# Fitting a nanobody to a polyhydroxyalkanoic acid system protein

A phenylalanine flanked by two more sits in a helix of our target, a polyhydroxyalkanoic acid system protein from Gammaproteobacteria. Around these rings lie a leucine, an isoleucine, a tyrosine and several charged side chains.

The target: MSQISVERSHSLGLETARAKVGALAEKLTRDYGVECRWEGDTLQFSRTGVDGRIEVGEDKVRVDATLGFFFSALSSQIEHEIEKKLDKALQA

The starting binder, a 124-residue nanobody: QVQLVESGGGLVQAGGSLRLSCAASGRTSNIIPMGWFRQAPGKEREFVAAIRLSDGATYYADSVKGRFTISRDNAKNTVYLQMNSLKPEDTAVYYCAALALLPPGTGNTYALYWGQGTQVTVSS

Here is the predicted structure of the unmutated complex.
């Protein structure tokens, strides 16, 4: 099992950041079959072997994910992908 | 661009053994791990075993540890699952899986490939 934690600051404000994370969630659902569900300002996401959440705040976004054994073999590559997608999503 | 073909499934009595094979073909050079998942009727697909192709490191689900052994033949792009001391609860469709790194600039970092599945049935 591998754990991924990624945090980024932003100046978008909660409403805008939430909308951008929502758009990312729709893309993840479409491209990877990830099931997504909002609980307040936290987006829960899952698929076989991957579970996690995206917590959206006024000036921060935090992603935490747990990778099953199979996906743990690529944990650094998956973390890098999360960082890239989050950086792109949070651009003003 | 990667095809996975499983073989070796079948019917076996409890306590018996089976050996599954999964041959990879196509663009196999960037496959990082290969492994096995299984799905019993009415249950979610669950992890069984994996092997990292670069160094041969192996990983097993607790439910199969000590009974199942994953191995590889890199020259044939093939992984094997030796299943010993089989139990009725091992009955499932067994799927081969591979994760491959994709070239930079493709929009995605990796691709997950699945085989067609092979049925394993363990009778009491």
């Amino acid at each position: 099992m591998s754990q991924i934690s990624v945090e980024r600051s932003h100046s978008l404000g909660l409403e805008t950041a939430r909308a951008k994370v929502g758009a990312l969630a729709e893309k993840l659902t479409r491209d990877y079959g990830v099931e997504c569900r909002w609980e307040g300002d936290t987006l829960q996401f899952s698929r076989t072997g991957v579970d996690g959440r995206i917590e959206v705040g006024e000036d921060k976004v935090r992603v935490d994910a747990t990778l099953g054994f199979f996906f743990s073999a690529l944990s650094s590559q998956i973390e890098h992908e999360i960082e890239k997608k989050l950086d792109k999503a949070l651009q003003a | 661009q990667v095809q996975l073909v499983e073989s070796g499934g079948g019917l076996v009595q409890a306590g018996g053994s089976l050996r599954l094979s999964c041959a990879a073909s196509g663009r196999t050079s960037n496959i990082i791990p290969m492994g096995w998942f299984r799905q019993a009727p009415g249950k979610e697909r669950e992890f069984v075993a994996a092997i990292r192709l670069s160094d041969g490191a192996t990983y097993y689900a607790d439910s199969v540890k000590g009974r199942f052994t994953i191995s590889r033949d890199n020259a044939k792009n093939t992984v094997y699952l030796q299943m010993n001391s089989l139990k009725p609860e091992d009955t499932a469709v067994y799927y081969c899986a591979a994760l491959a790194l994709l070239p930079p600039g493709t929009g995605n970092t990796y691709a997950l490939y699945w085989g067609q599945g092979t049925q394993v049935t363990v009778s009491s």

Every structure here is computed, as is every verdict on whether binding rises, falls or holds; nothing is measured. At each step, a script applies one or two swaps to the template, the best design so far. Numbering runs sequentially along each chain and follows no antibody scheme.

## Step 1: Y110F

Q: What happens when Y110, in the binder's CDR3, loses its hydroxyl?

A: The design ranks far better and becomes the template. The starting nanobody has no reliable predicted pose, but now F110 nestles against the target's Y32, L74, I78 and E81, and its backbone hydrogen-bonds to Y32. This largely nonpolar spot probably suits a bare ring better than one with a polar tip.

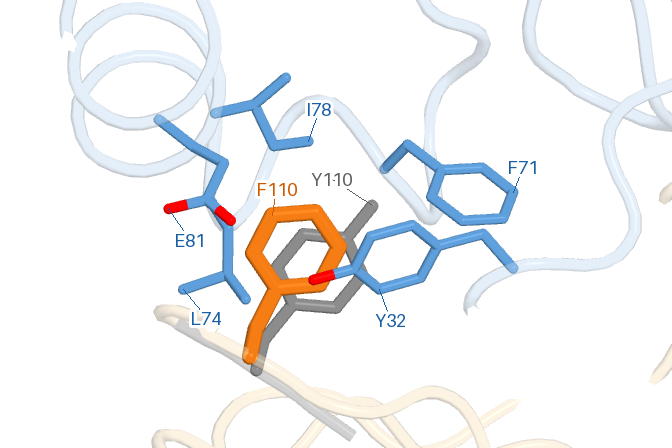
Y110F beside target Y32, F71, L74, I78 and E81, with the old side chain gray, the new one orange and target residues blue. Here and below, any dashes link polar atoms that lie close in one sampled model; the discussion ignores those that don't recur across predictions.

## Step 2: L101Q

Q: How does glutamine compare with leucine at CDR3 position 101?

A: It ranks worse, so leucine stays. L101 rests on the target's L74 and Q77, whereas Q101 offers only a hydrogen bond to Q77. That bond apparently cannot repay the lost hydrophobic contact.

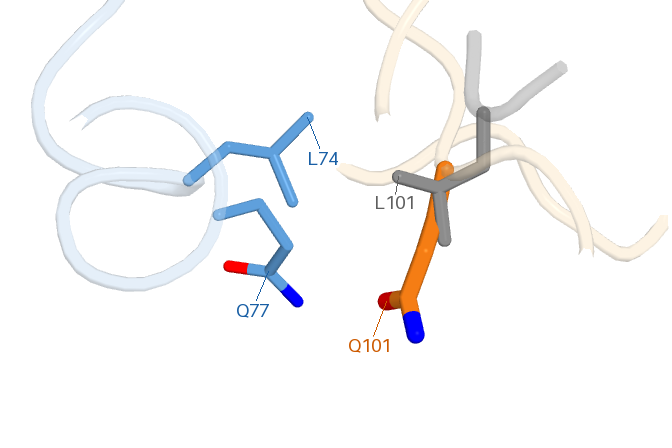
L101Q with target L74 and Q77.

## Step 3: A98I

Q: What does a larger, branched side chain do at CDR3 position 98?

A: The swap is expected to reduce affinity sharply and is dropped. A98 only grazes the target's F70, and with isoleucine the complex can no longer be modelled with confidence. A light contact need not mean spare room: the extra bulk may disturb the base of the loop.

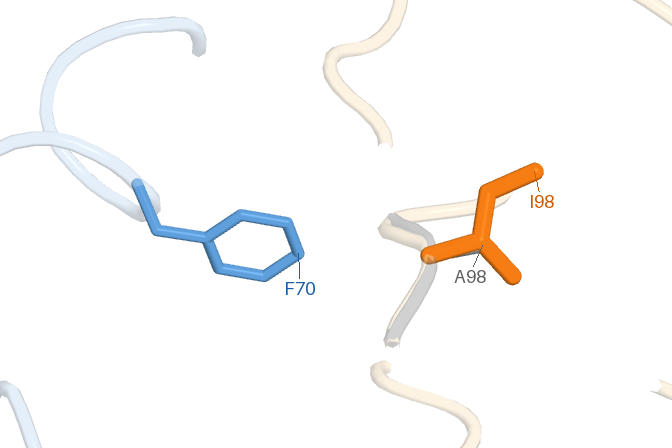
A98I laid onto the template's pose, near target F70.

## Step 4: A97T and G107N

Q: How do two polar swaps in CDR3, A97T and G107N, fare together?

A: The pair ranks worse and is set aside. Both positions keep their contacts, 97 against the target's F70 and 107 through a backbone hydrogen bond to its K85. Elsewhere, binder L101 leaves target L74, binder L112 leaves F70, and binder R45 loses a backbone hydrogen bond to T48. Either swap could be behind this loosening.

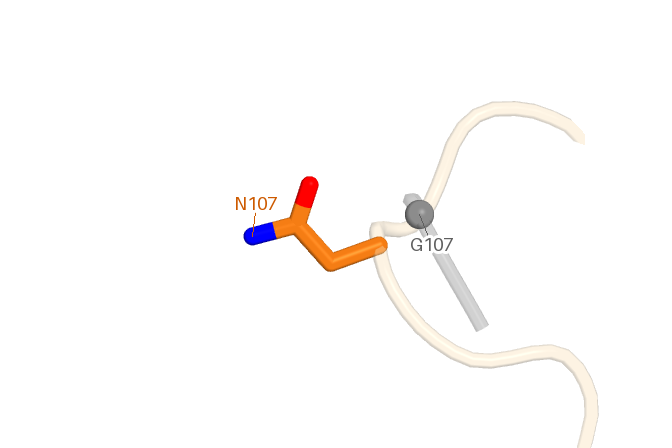
G107N, with no target residue close enough to be drawn.

## Step 5: P33F

Q: What follows when an aromatic ring replaces proline in CDR1?

A: P33F ranks far worse, leaving the template unchanged. Binder P33 lies against the target's F70 and A73, while the variant finds no dependable pose. A broad, rigid ring may simply not fit there.

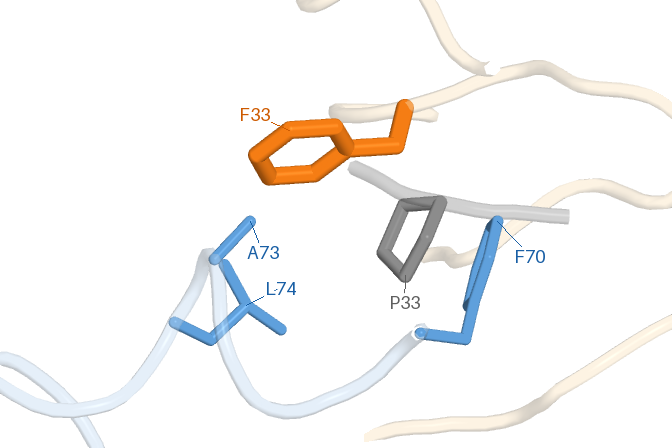
P33F with target F70, A73 and L74.

## Step 6: N108P and T109I

Q: What if two polar CDR3 neighbors become nonpolar, through N108P and T109I?

A: This is expected to enhance affinity, and both swaps join the template. N108 hydrogen-bonds to the target's D31 and K85; P108 instead leans on D31 and Y32. I109 gives up threonine's hydrogen bonds to target E81, still touches Q77 and E81, and adds a backbone hydrogen bond to Y32.

Binder F110 also exchanges target E81 for F71, while binder L112 slips from F71 and binder R45 loses its bond to T48. Closer nonpolar fit and a stiffer loop may outweigh the lost bonds, though neither swap can be credited alone.

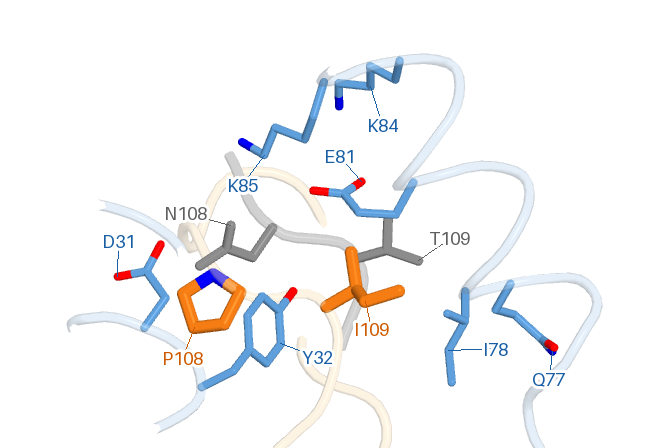
N108P and T109I among target D31, Y32, Q77, I78, E81 and K85.

## Step 7: G35R and Y59K

Q: What comes of adding positive charges with G35R in CDR1 and Y59K in CDR2?

A: The variant ranks far worse and is discarded. In the template, G35 just brushes the target's F70 and Y59 lies on its F69; the variant has no trustworthy pose. Arginine could crowd the first ring, and lysine removes an aromatic partner from the second.

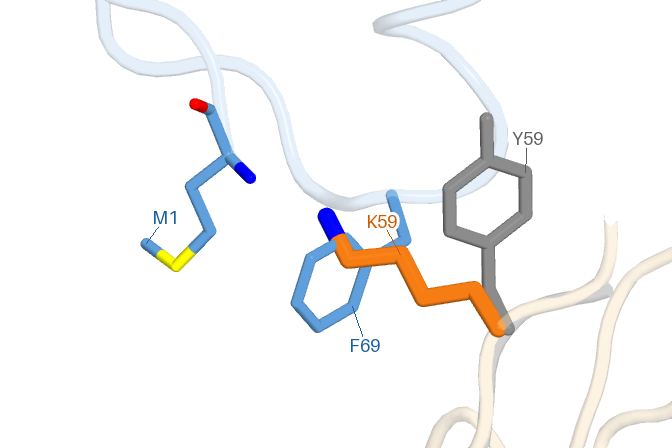
Y59K overlaid on the template's pose, with target M1 and F69.

## Step 8: L112V

Q: What is the effect of shortening CDR3's L112 to valine?

A: The design ranks better, and V112 is carried forward. Leucine only skims the target's R47, F70 and F71, whereas valine sits properly against F71. Binder I109 also reaches target I78, which suggests that the shorter side chain lets the loop settle closer.

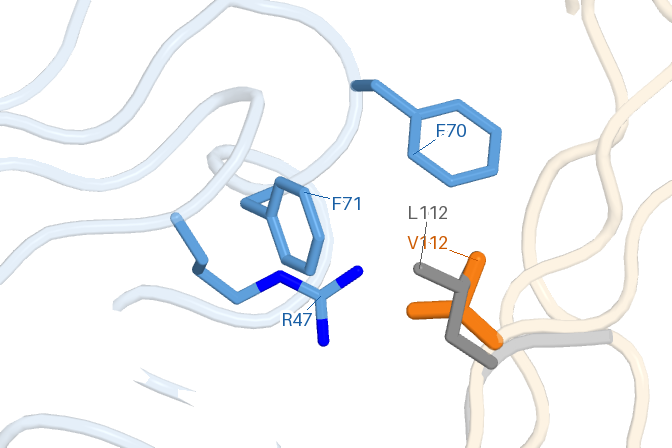
L112V with target R47, F70 and F71.

## Step 9: A97L and G107N

Q: How does G107N fare when its CDR3 partner is A97L?

A: The combination is expected to reduce affinity and is not kept. L97 touches the target's F70, as alanine does. G107 has only a faint contact with target E81, and N107 makes hydrogen bonds to D31 and K85. However, the binder's framework F47 loses F70, and its P108 loses D31. The new bonds may come at the cost of fit, but the two swaps cannot be separated.

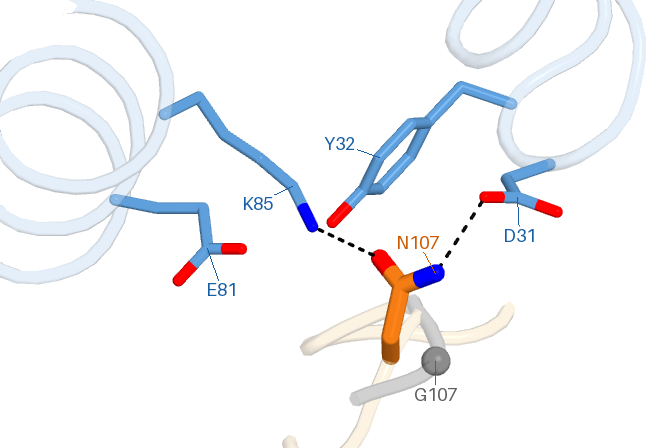
G107N with target D31, Y32, E81 and K85.

## Step 10: I32G

Q: What happens without a side chain at the binder's CDR1 position 32?

A: The design ranks far worse, so the template keeps I32. Isoleucine covers the target's L74, while glycine makes no lasting contact. Lost packing and a floppier loop are both plausible causes.

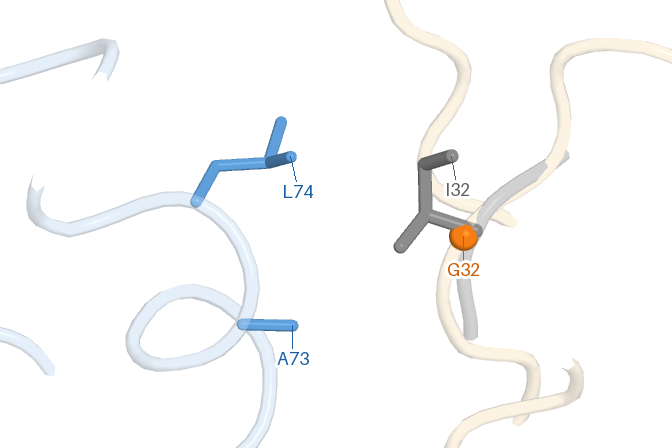
I32G near target A73 and L74.

## Step 11: P108V and F110S

Q: Where do P108V and F110S leave CDR3?

A: They are expected to reduce affinity greatly, and neither is adopted. P108 contacts the target's D31 and Y32, and F110 fits among its Y32, F71, L74 and I78. With both replaced, no convincing pose remains. Serine seems too small and polar for that space, although losing proline may contribute.

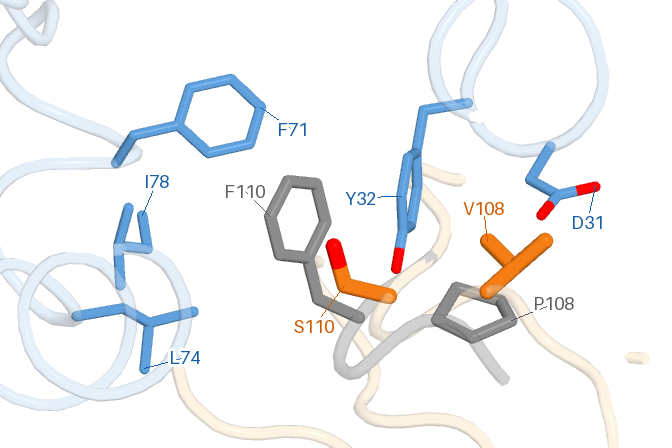
P108V and F110S with target D31, Y32, F71, L74 and I78.

## Step 12: I109D

Q: How does aspartate do at CDR3 position 109?

A: It ranks far worse, and isoleucine remains. The backbone hydrogen bond to the target's Y32 survives, but the packing against Q77, I78 and E81 disappears. D109 also brings a negative charge close to target E81, a likely repulsion, and binder F110 loses touch with F71.

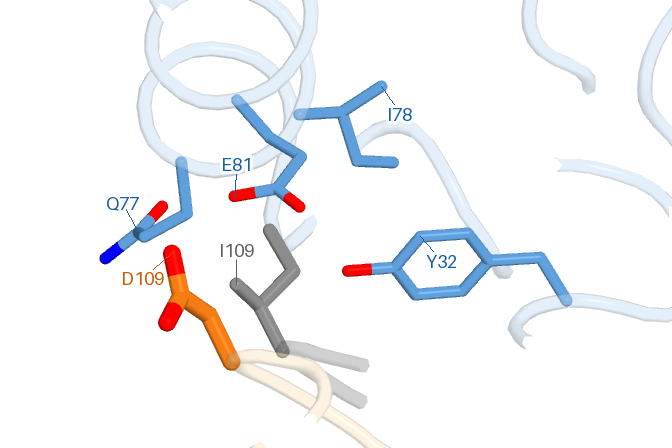
I109D with target Y32, Q77, I78 and E81.

## Step 13: I32K and P33M

Q: What do two long, flexible side chains, from I32K and P33M, do in CDR1?

A: Together they rank better and form the new template. Binder K32 keeps the contact with target L74, presumably through its hydrocarbon stem, and M33 keeps those with F70 and A73. The gains come elsewhere: binder R52 meets target A73, and binder V112 meets F70. Methionine may bend into a space that phenylalanine cannot use, but its share of the improvement is unknown.

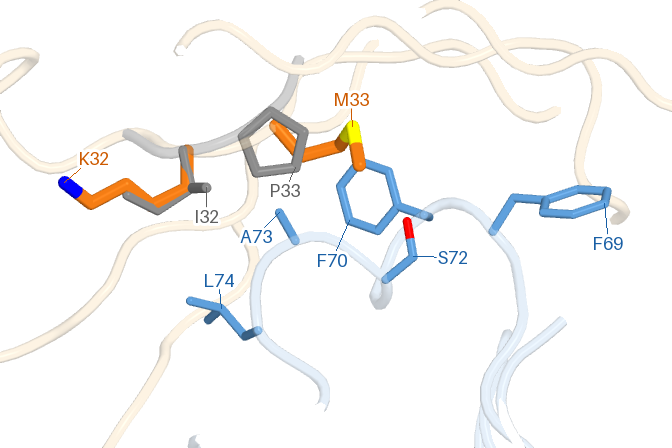
I32K and P33M with target F69, F70, S72, A73 and L74.

## Step 14: I109L

Q: Does it matter where the side chain branches at CDR3 position 109?

A: I109L ranks about the same, so the template stands. Leucine reproduces isoleucine's backbone hydrogen bond to the target's Y32 and its contacts with Q77, I78 and E81. Nonpolar bulk seems to count for more than exact shape.

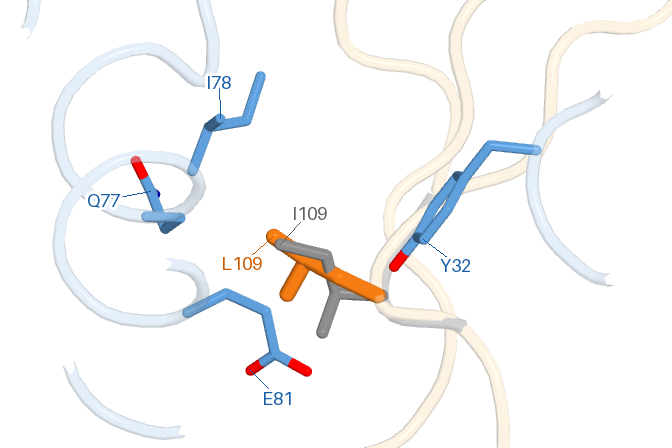
I109L with target Y32, Q77, I78 and E81.

## Step 15: G35L and F110E

Q: What results from pairing G35L in CDR1 with F110E in CDR3?

A: A large loss of affinity is expected, and both swaps are left behind. The variant cannot be placed reliably on the target. Leucine adds bulk where glycine lightly meets target F70, and glutamate puts a charge where F110 nestles among Y32, F71, L74 and I78. Either could be enough.

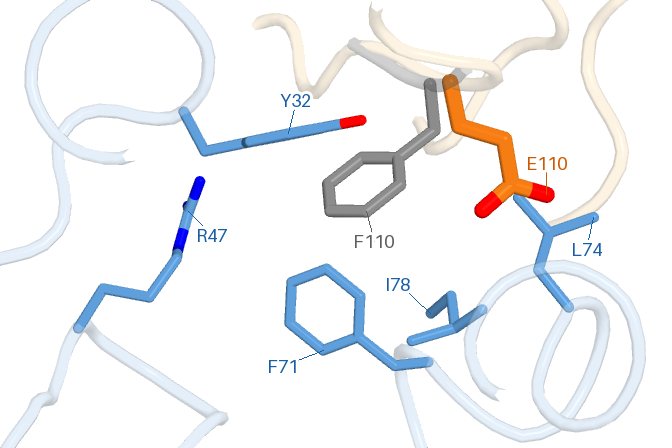
F110E superimposed on the template's pose, with target Y32, R47, F71, L74 and I78.

## Step 16: L99N and L101V

Q: How does CDR3 respond when two leucines change, in L99N and L101V?

A: The design ranks worse, and both leucines stay. L99 spans the target's F70, F71 and L74. N99 retains F70 and L74 and hydrogen-bonds to the F70 backbone, but loses F71. V101 scarcely reaches target L74, which L101 covers. Once more, a new hydrogen bond seems not to offset thinner hydrophobic contact.

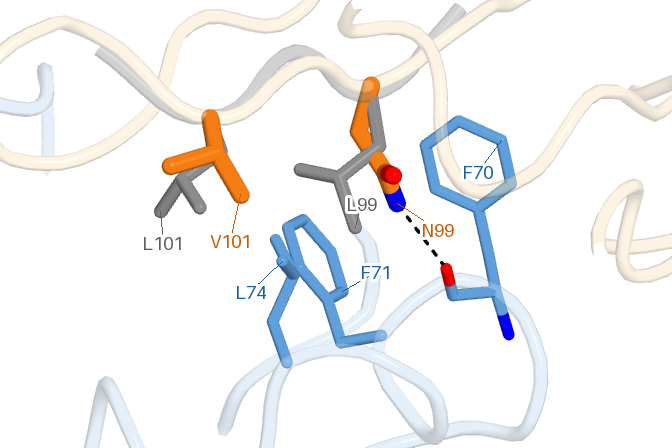
L99N and L101V with target F70, F71 and L74.

## Step 17: P108D

Q: What happens when aspartate takes proline's place at CDR3 position 108?

A: P108D ranks far worse and is not kept. Proline's packing against the target's D31 and Y32 gives way to a negative charge beside D31, and binder I109 loses target Q77. Repulsion is the likely cause, perhaps compounded by a looser backbone.

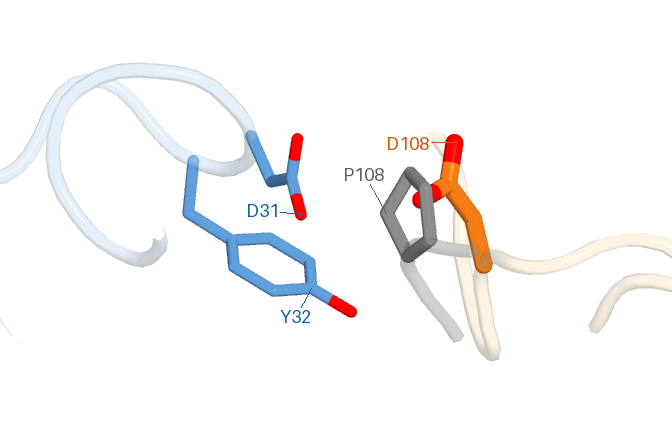
P108D with target D31 and Y32.

## What this target wants

The best design is the template from step 13, carrying I32K, P33M, N108P, T109I, Y110F and L112V. It ranks far better than the start and has a confidently predicted interface.

Its sequence: QVQLVESGGGLVQAGGSLRLSCAASGRTSNIKMMGWFRQAPGKEREFVAAIRLSDGATYYADSVKGRFTISRDNAKNTVYLQMNSLKPEDTAVYYCAALALLPPGTGPIFAVYWGQGTQVTVSS

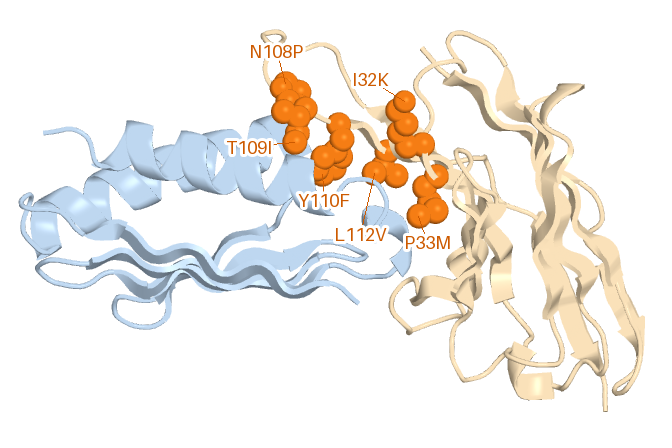
The final complex, with the target pale blue, the binder pale orange and side chains that differ from the start as orange spheres.

The predictions favor a mostly hydrophobic grip led by CDR3. They prefer phenylalanine at binder position 110, among the target's Y32, F71, L74 and I78. Beside it, they favor proline at 108 and isoleucine or leucine at 109, whose backbone bonds to target Y32. Leucines at 99 and 101 cover target L74, and a compact valine at 112 meets F70 and F71.

The target's F70 is further enclosed by binder M33, F37, F47, A50, A97 and L99, while binder F47 and Y59 cover F69 and R52 meets A73. Binder position 32 appears to need a side chain that reaches L74, and lysine there works in combination with methionine at 33.

The predictions disfavor acidic residues at binder positions 108 and 109, next to the target's D31 and E81, as well as tyrosine at 110, phenylalanine at 33 and isoleucine at 98. They also lean toward keeping G35, A97 and G107, though those change only in paired swaps. Above all, they favor preserving nonpolar contact with target F70, F71 and L74 over trading it for a hydrogen bond.